Engineer: The target is the GIY-YIG domain of an intron endonuclease from Suoliviridae.

Target sequence: MEKFKFYYNGQVNLPKHAGIYAIVNILNNKKYVGSTSNLSKRYRQHFNLLVKNKHINIHLQNAYNKYGNSSFEFWILEQCDDIPDTLLLLEQKYIDSDGDYNICKIAGKTTGIKGKAHEITEYQRSKIIEANKNRIWTKEELERRSLLMKNSPLVASQRKPVLQYSTDNKLLNEFDSIMSAARYLKNENARVSIKRCCQRKQKLAYNFKWRYKYDNKNDKQ

Starting binder: SVEEVVRQIAERAVRENFTPQDVVDILFILSNEAGVSIHEVFSIFKKYFDDEEFKREAEKLIEEELQ

Backbone model:
């Protein structure tokens, strides 16, 4: 476990690797846990905000102001691949055991951000719970999931569940993506035809009607 | 909600004269804590912040960070 002071005027050679970290008050052993795709950049971001009194986590900021810079260290808890689901799982593991300054143990409960602190956690909790169910993931599955969900916000915001209808307009199945629907048909080439049906450029694909679940705003009437 | 948090960041940025780098640093941390992409949180920030030059500099800093 590598441990770093927050240096005002020095370069610190932190890894540029992804991982899980803690900001630790060494006087009382209280910790703020987080994850990042770049430990070196995240170290600098936290330090810059804390020294300027601009951190979004008010409990961490108040502790920094009270105990001083010399009382805090940045600890690298684990280096790992930059896979969002893996980072979230590992982060939550360490938050559950060591997240003293992670008051809600989920982002957005900070008092520096006014509002209903205990309500911000619902989205984050549901993702964590979902990730914990029956998780034996291969590296390839994690990489595919990462590509679909994340290093691009466009990809994450563009995930589109697909509905399969009979020719008589009876709902038969729901799939979480066009790729899932194509795998159900056991034919990867079906993606093109299913997409064309969802785009209303083709009436049927493989003798079914296909529509995006959330495409009601674009209903061509 | 992430949008309410980002709106409050935008208000604080005006009130306390944050630099584009300050905002970008905050948004990256929020992005990880909330499990939401940096581009989504920045898109929300832009809805609540009216300085176009500031937004262009922040976007440049975000792209530099992602490289």

Analyst: Nothing here is measured experimentally; the structures and the effects on binding are all computed predictions.

Engineer: Binder N17 sits in a loop and only grazes target K54. What does N17F do?

Analyst: It is predicted to diminish binding sharply, and no reliable complex emerges. So faint a contact doesn't explain the loss. The loop may depend on asparagine, which suits tight turns better than a bulky aromatic residue does. The starting binder remains our template, the best design so far.

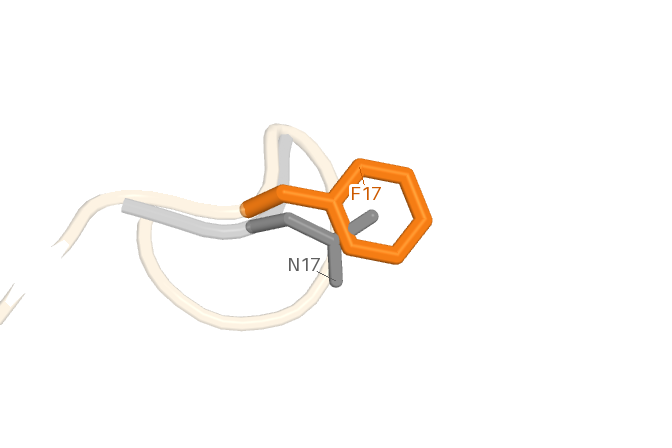
N17F on the template's pose, with no target residue near enough to draw; close-ups show the old side chain in gray, the new in orange and target residues in blue. In every panel, a dashed line is a polar contact in that particular model; the discussion ignores those that don't recur across predictions.

Engineer: Q8, in the binder's first helix, has no lasting contact with the target. How does Q8K fare?

Analyst: Predicted affinity is much lower, with no convincing docking. No lost contact accounts for that, though the added positive charge might be unwelcome near target K114.

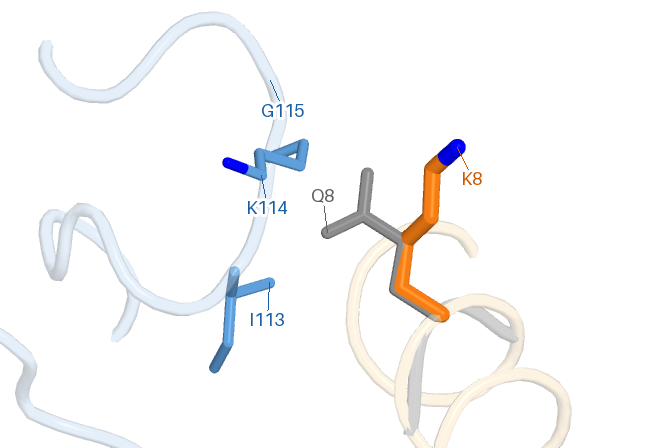
Q8K on the template's pose, with target I113, K114 and G115.

Engineer: In the binder's second helix, I26 rests against target L49 and I56. What about I26V?

Analyst: This swap is predicted to improve binding. Valine keeps both contacts while the binder shifts: its V5 reaches target I106, its L30 meets target I56, and its N32 hydrogen-bonds to target E91. Trimming a methyl group probably lets the helix settle more snugly on this hydrophobic patch. The mutant becomes the template.

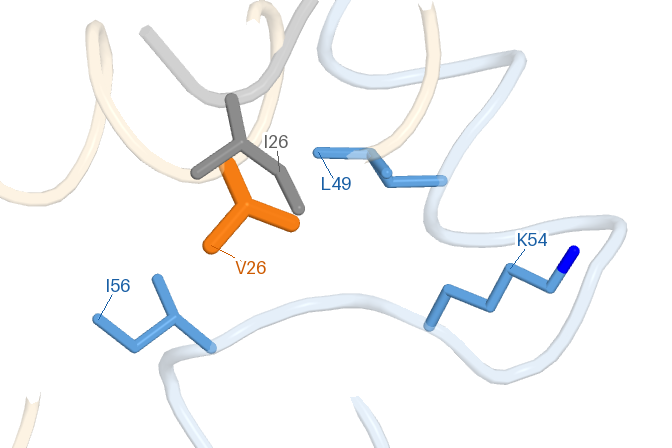
I26V with target L49, K54 and I56.

Engineer: E65, in the binder's fourth helix, lies against target K41 and hydrogen-bonds to target Q45. What happens with E65S?

Analyst: Predicted binding is reduced. The pose moves, and serine makes only a backbone hydrogen bond to K41. It is likely too short to reach Q45, and it gives up a negative charge beside a lysine. We keep E65.

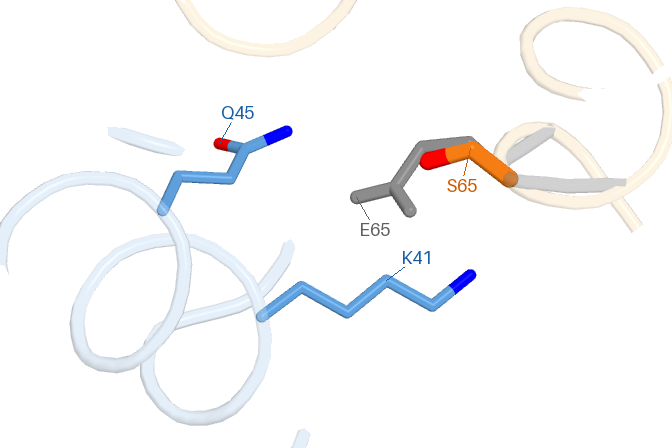
E65S with target K41 and Q45, the template overlaid on the mutant's pose.

Engineer: Binder E33, in the second helix, hydrogen-bonds to target Y32 and leans on both that ring and target I106. How does E33L do?

Analyst: It is predicted to impair binding severely, leaving no dependable pose. Leucine could offer hydrophobic contact, but its side chain cannot accept a hydrogen bond, which suggests that glutamate's polar tip matters.

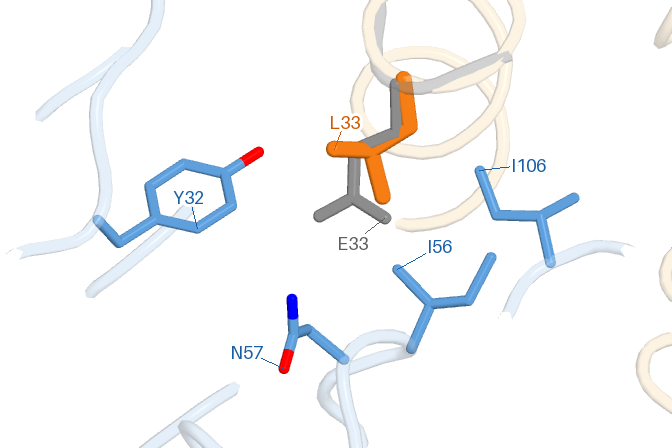
E33L on the template's pose, with target Y32, I56, N57 and I106.

Engineer: And E33V, replacing that same partner of target Y32 and I106?

Analyst: Predicted affinity is again far lower, and the binder finds no clear placement. Valine also lacks the carboxylate, and it is shorter and less suited to a helix. The template keeps E33.

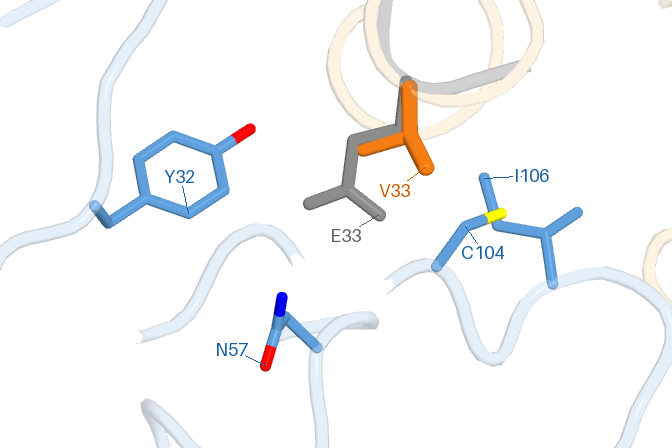
E33V on the template's pose, with target Y32, N57, C104 and I106.

Engineer: A34, in the same binder helix, just brushes target I106 and I120. What comes of A34G?

Analyst: Predicted binding is greatly reduced, without a credible complex. Those light contacts hardly explain it. Glycine makes the backbone more flexible, so it may loosen the helix right beside E33.

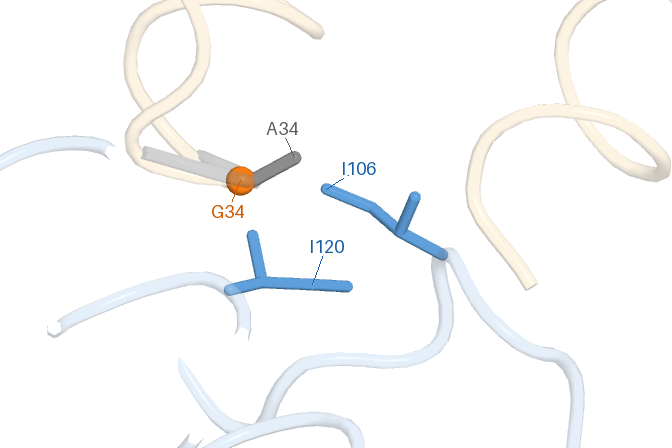
A34G on the template's pose, with target I106 and I120.

Engineer: D22, in the binder's second helix, forms salt bridges with target K52 and K54 and also lies against K54. What does D22A do?

Analyst: It is predicted to diminish binding heavily, and no trustworthy pose appears. Alanine cannot pair with the lysines, so the swap probably removes an electrostatic anchor for this end of the helix.

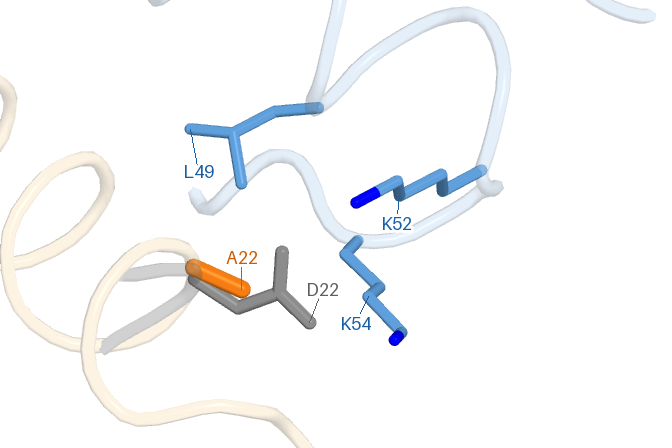
D22A on the template's pose, with target L49, K52 and K54.

Engineer: Back at binder E33, with its hydrogen bond to target Y32 and contact with I106, what about E33R?

Analyst: Predicted affinity is far lower, with no settled docking. Arginine is long and polar, but it reverses the charge and donates hydrogen bonds where glutamate accepts them. Together with leucine and valine, it points to a need for the carboxylate.

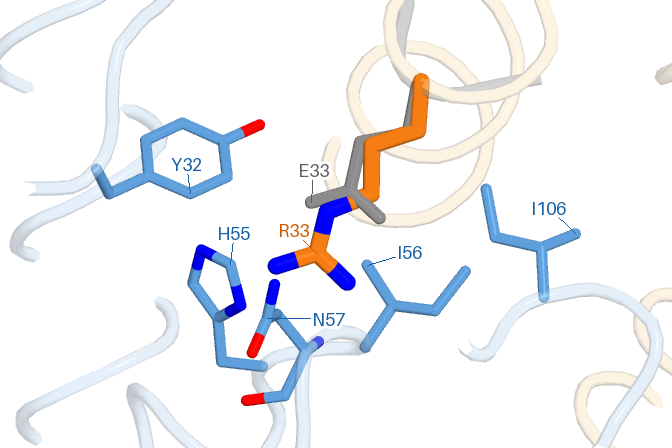
E33R on the template's pose, with target Y32, H55, I56, N57 and I106.

Engineer: How does N17H fare, at the binder loop position that skims target K54?

Analyst: This mutant is predicted to impair binding greatly, and its placement is unresolved. Histidine is polar, so phenylalanine's hydrophobicity is unlikely to be the whole story. Either ring might disturb the loop, but the contacts give no answer.

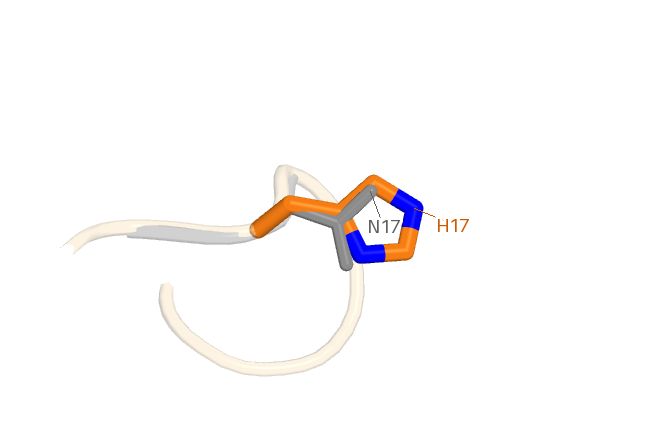
N17H on the template's pose, with no target residue near enough to draw.

Engineer: Binder V26 nestles against target L49 and I56. What happens with V26L?

Analyst: Predicted binding is strongly reduced. Leucine touches both residues and adds target H55, but the binder moves. Its V5 leaves target I106, and it loses the hydrogen bonds from R12 to the target's H55 backbone and from N32 to target E91. Valine outdoes both isoleucine and leucine, so this spot seems to prefer a compact side chain, and V26 stays.

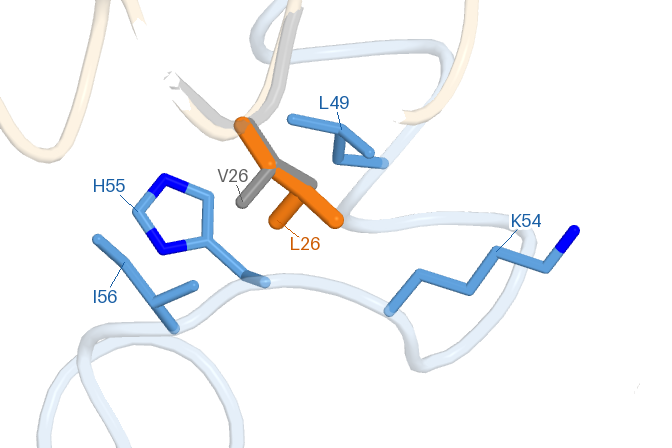
V26L with target L49, K54, H55 and I56, the template overlaid on the mutant's pose.

Engineer: E40, in the binder's third helix, makes no consistent target contact. What does E40Y do?

Analyst: Predicted affinity is lower. Tyrosine finds no steady partner either, yet the pose changes, separating binder I29 from target I56 and breaking the bond between binder N32 and target E91. The effect looks indirect, and the contacts don't reveal its cause.

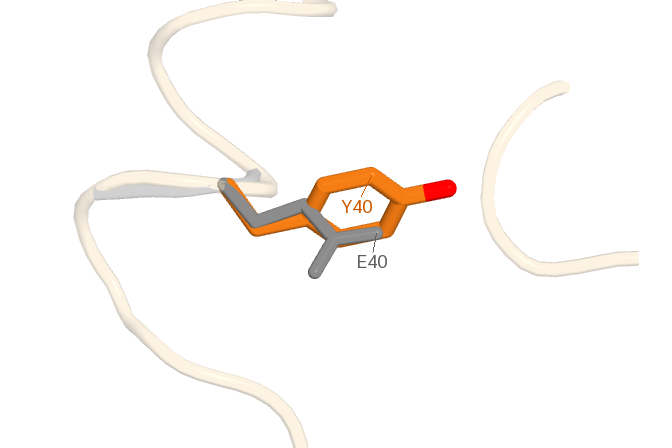
E40Y, the template overlaid on the mutant's pose, with no target residue near enough to draw.

Engineer: N32, in the binder's second helix, hydrogen-bonds to target S35 and E91. How about N32L?

Analyst: It is predicted to diminish binding drastically, and no well-defined complex forms. Leucine is roughly asparagine's size, but its side chain cannot hydrogen-bond, so it probably leaves polar target groups without a partner.

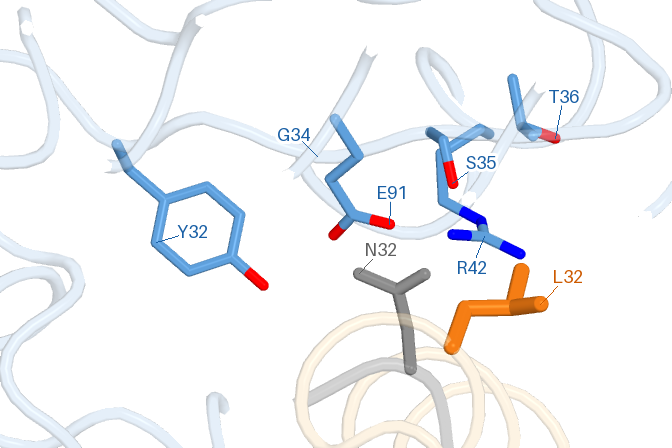
N32L on the template's pose, with target Y32, G34, S35, T36, R42 and E91.

Engineer: What comes of D22N, at the binder aspartate that pairs with target K52 and K54?

Analyst: Predicted binding is much reduced, with no reliable pose. Asparagine keeps nearly the same shape and can still hydrogen-bond, but it is neutral. Taken with alanine, this suggests that the negative charge is what counts. The template keeps D22.

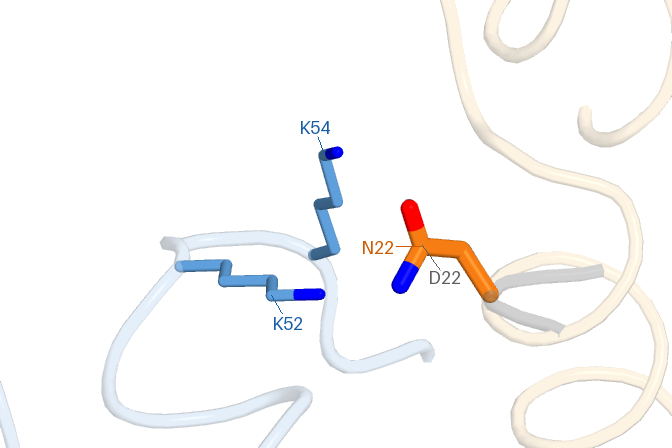
D22N on the template's pose, with target K52 and K54.

Engineer: V36, in the loop after the binder's second helix, makes glancing contact with target I120. How does V36A do?

Analyst: It is predicted to boost binding. Alanine has no persistent target contact, but the binder repositions, with its V2 meeting target I113 as its V5 leaves target I106. A smaller residue may ease the loop's fit, though this exchange of contacts doesn't clearly explain the gain. The template now carries I26V and V36A.

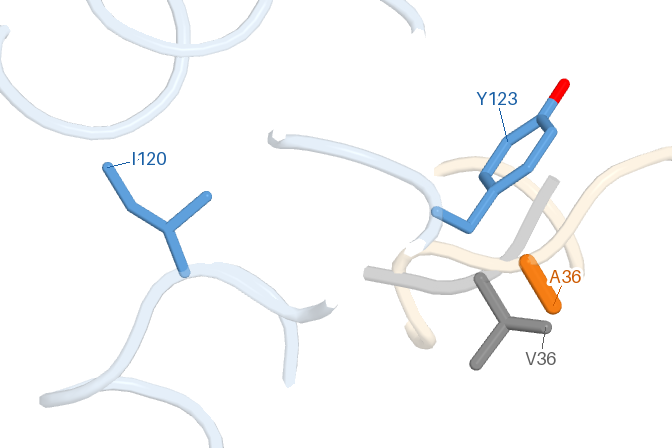
V36A with target I120 and Y123.

Engineer: In this template, binder N32 hydrogen-bonds to the backbone of target S35. What does N32S do?

Analyst: Predicted binding is improved. Serine hydrogen-bonds to target R42, and as the pose adjusts, the backbone of binder F28 bonds to R42 too, while binder V2 parts from target I113. A short polar side chain plausibly lets the helix sit better against the arginine while keeping the hydrogen bonding that leucine lacks. The swap joins the template.

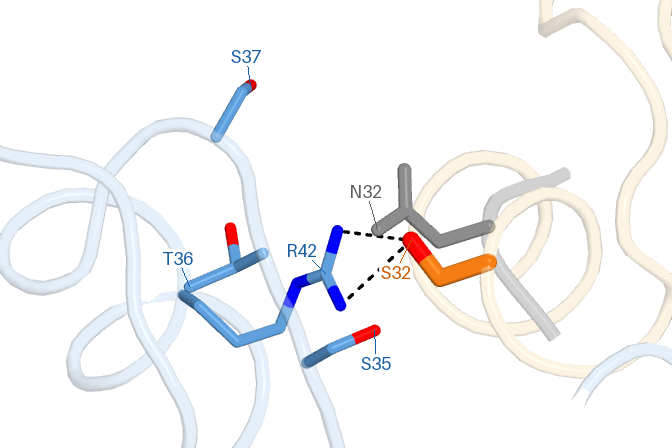
N32S with target S35, T36, S37 and R42.

Engineer: Which design is best overall?

Analyst: The one combining I26V, V36A and N32S. Its predicted binding is greatly improved over the start, and its interface is modelled with confidence.

Final binder: SVEEVVRQIAERAVRENFTPQDVVDVLFILSSEAGASIHEVFSIFKKYFDDEEFKREAEKLIEEELQ

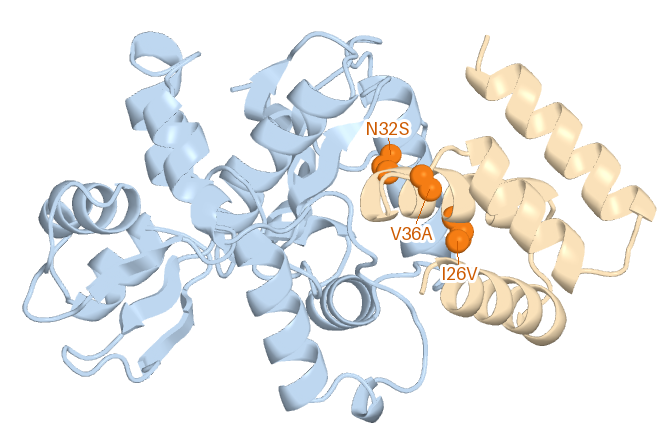
The whole final complex, with the target pale blue, the binder pale orange and the side chains that differ from the start as orange spheres.

Engineer: So what does this target want from a binder?

Analyst: The predictions favor a helix with a compact hydrophobic center flanked by acidic residues. Binder V26 covers target L49 and I56, where valine does better than either larger side chain tried. At one end, binder D22 supplies negative charge for target K52 and K54. At the other, the binder does best with a small polar residue at 32, facing target R42, and glutamate at 33, bonding to target Y32. From the fourth helix, binder E65 offers the reach and charge to engage target K41, R44 and Q45.

Other modelled contacts are untested by swaps. Binder I29 lies on target R42, Q45 and H46, binder D25 and F28 on target Q45, and binder I9 on target I56. Binder R12 bonds to the target backbone at N53 and H55, and binder F18 rests on target K54.

On the binder, the predictions argue against removing the acids at 22, 33 or 65, and against leucine at 26 or 32. Even positions with little or no target contact matter: alanine is favored over valine at 36, while rings at 17, lysine at 8, glycine at 34 and tyrosine at 40 all lower predicted affinity.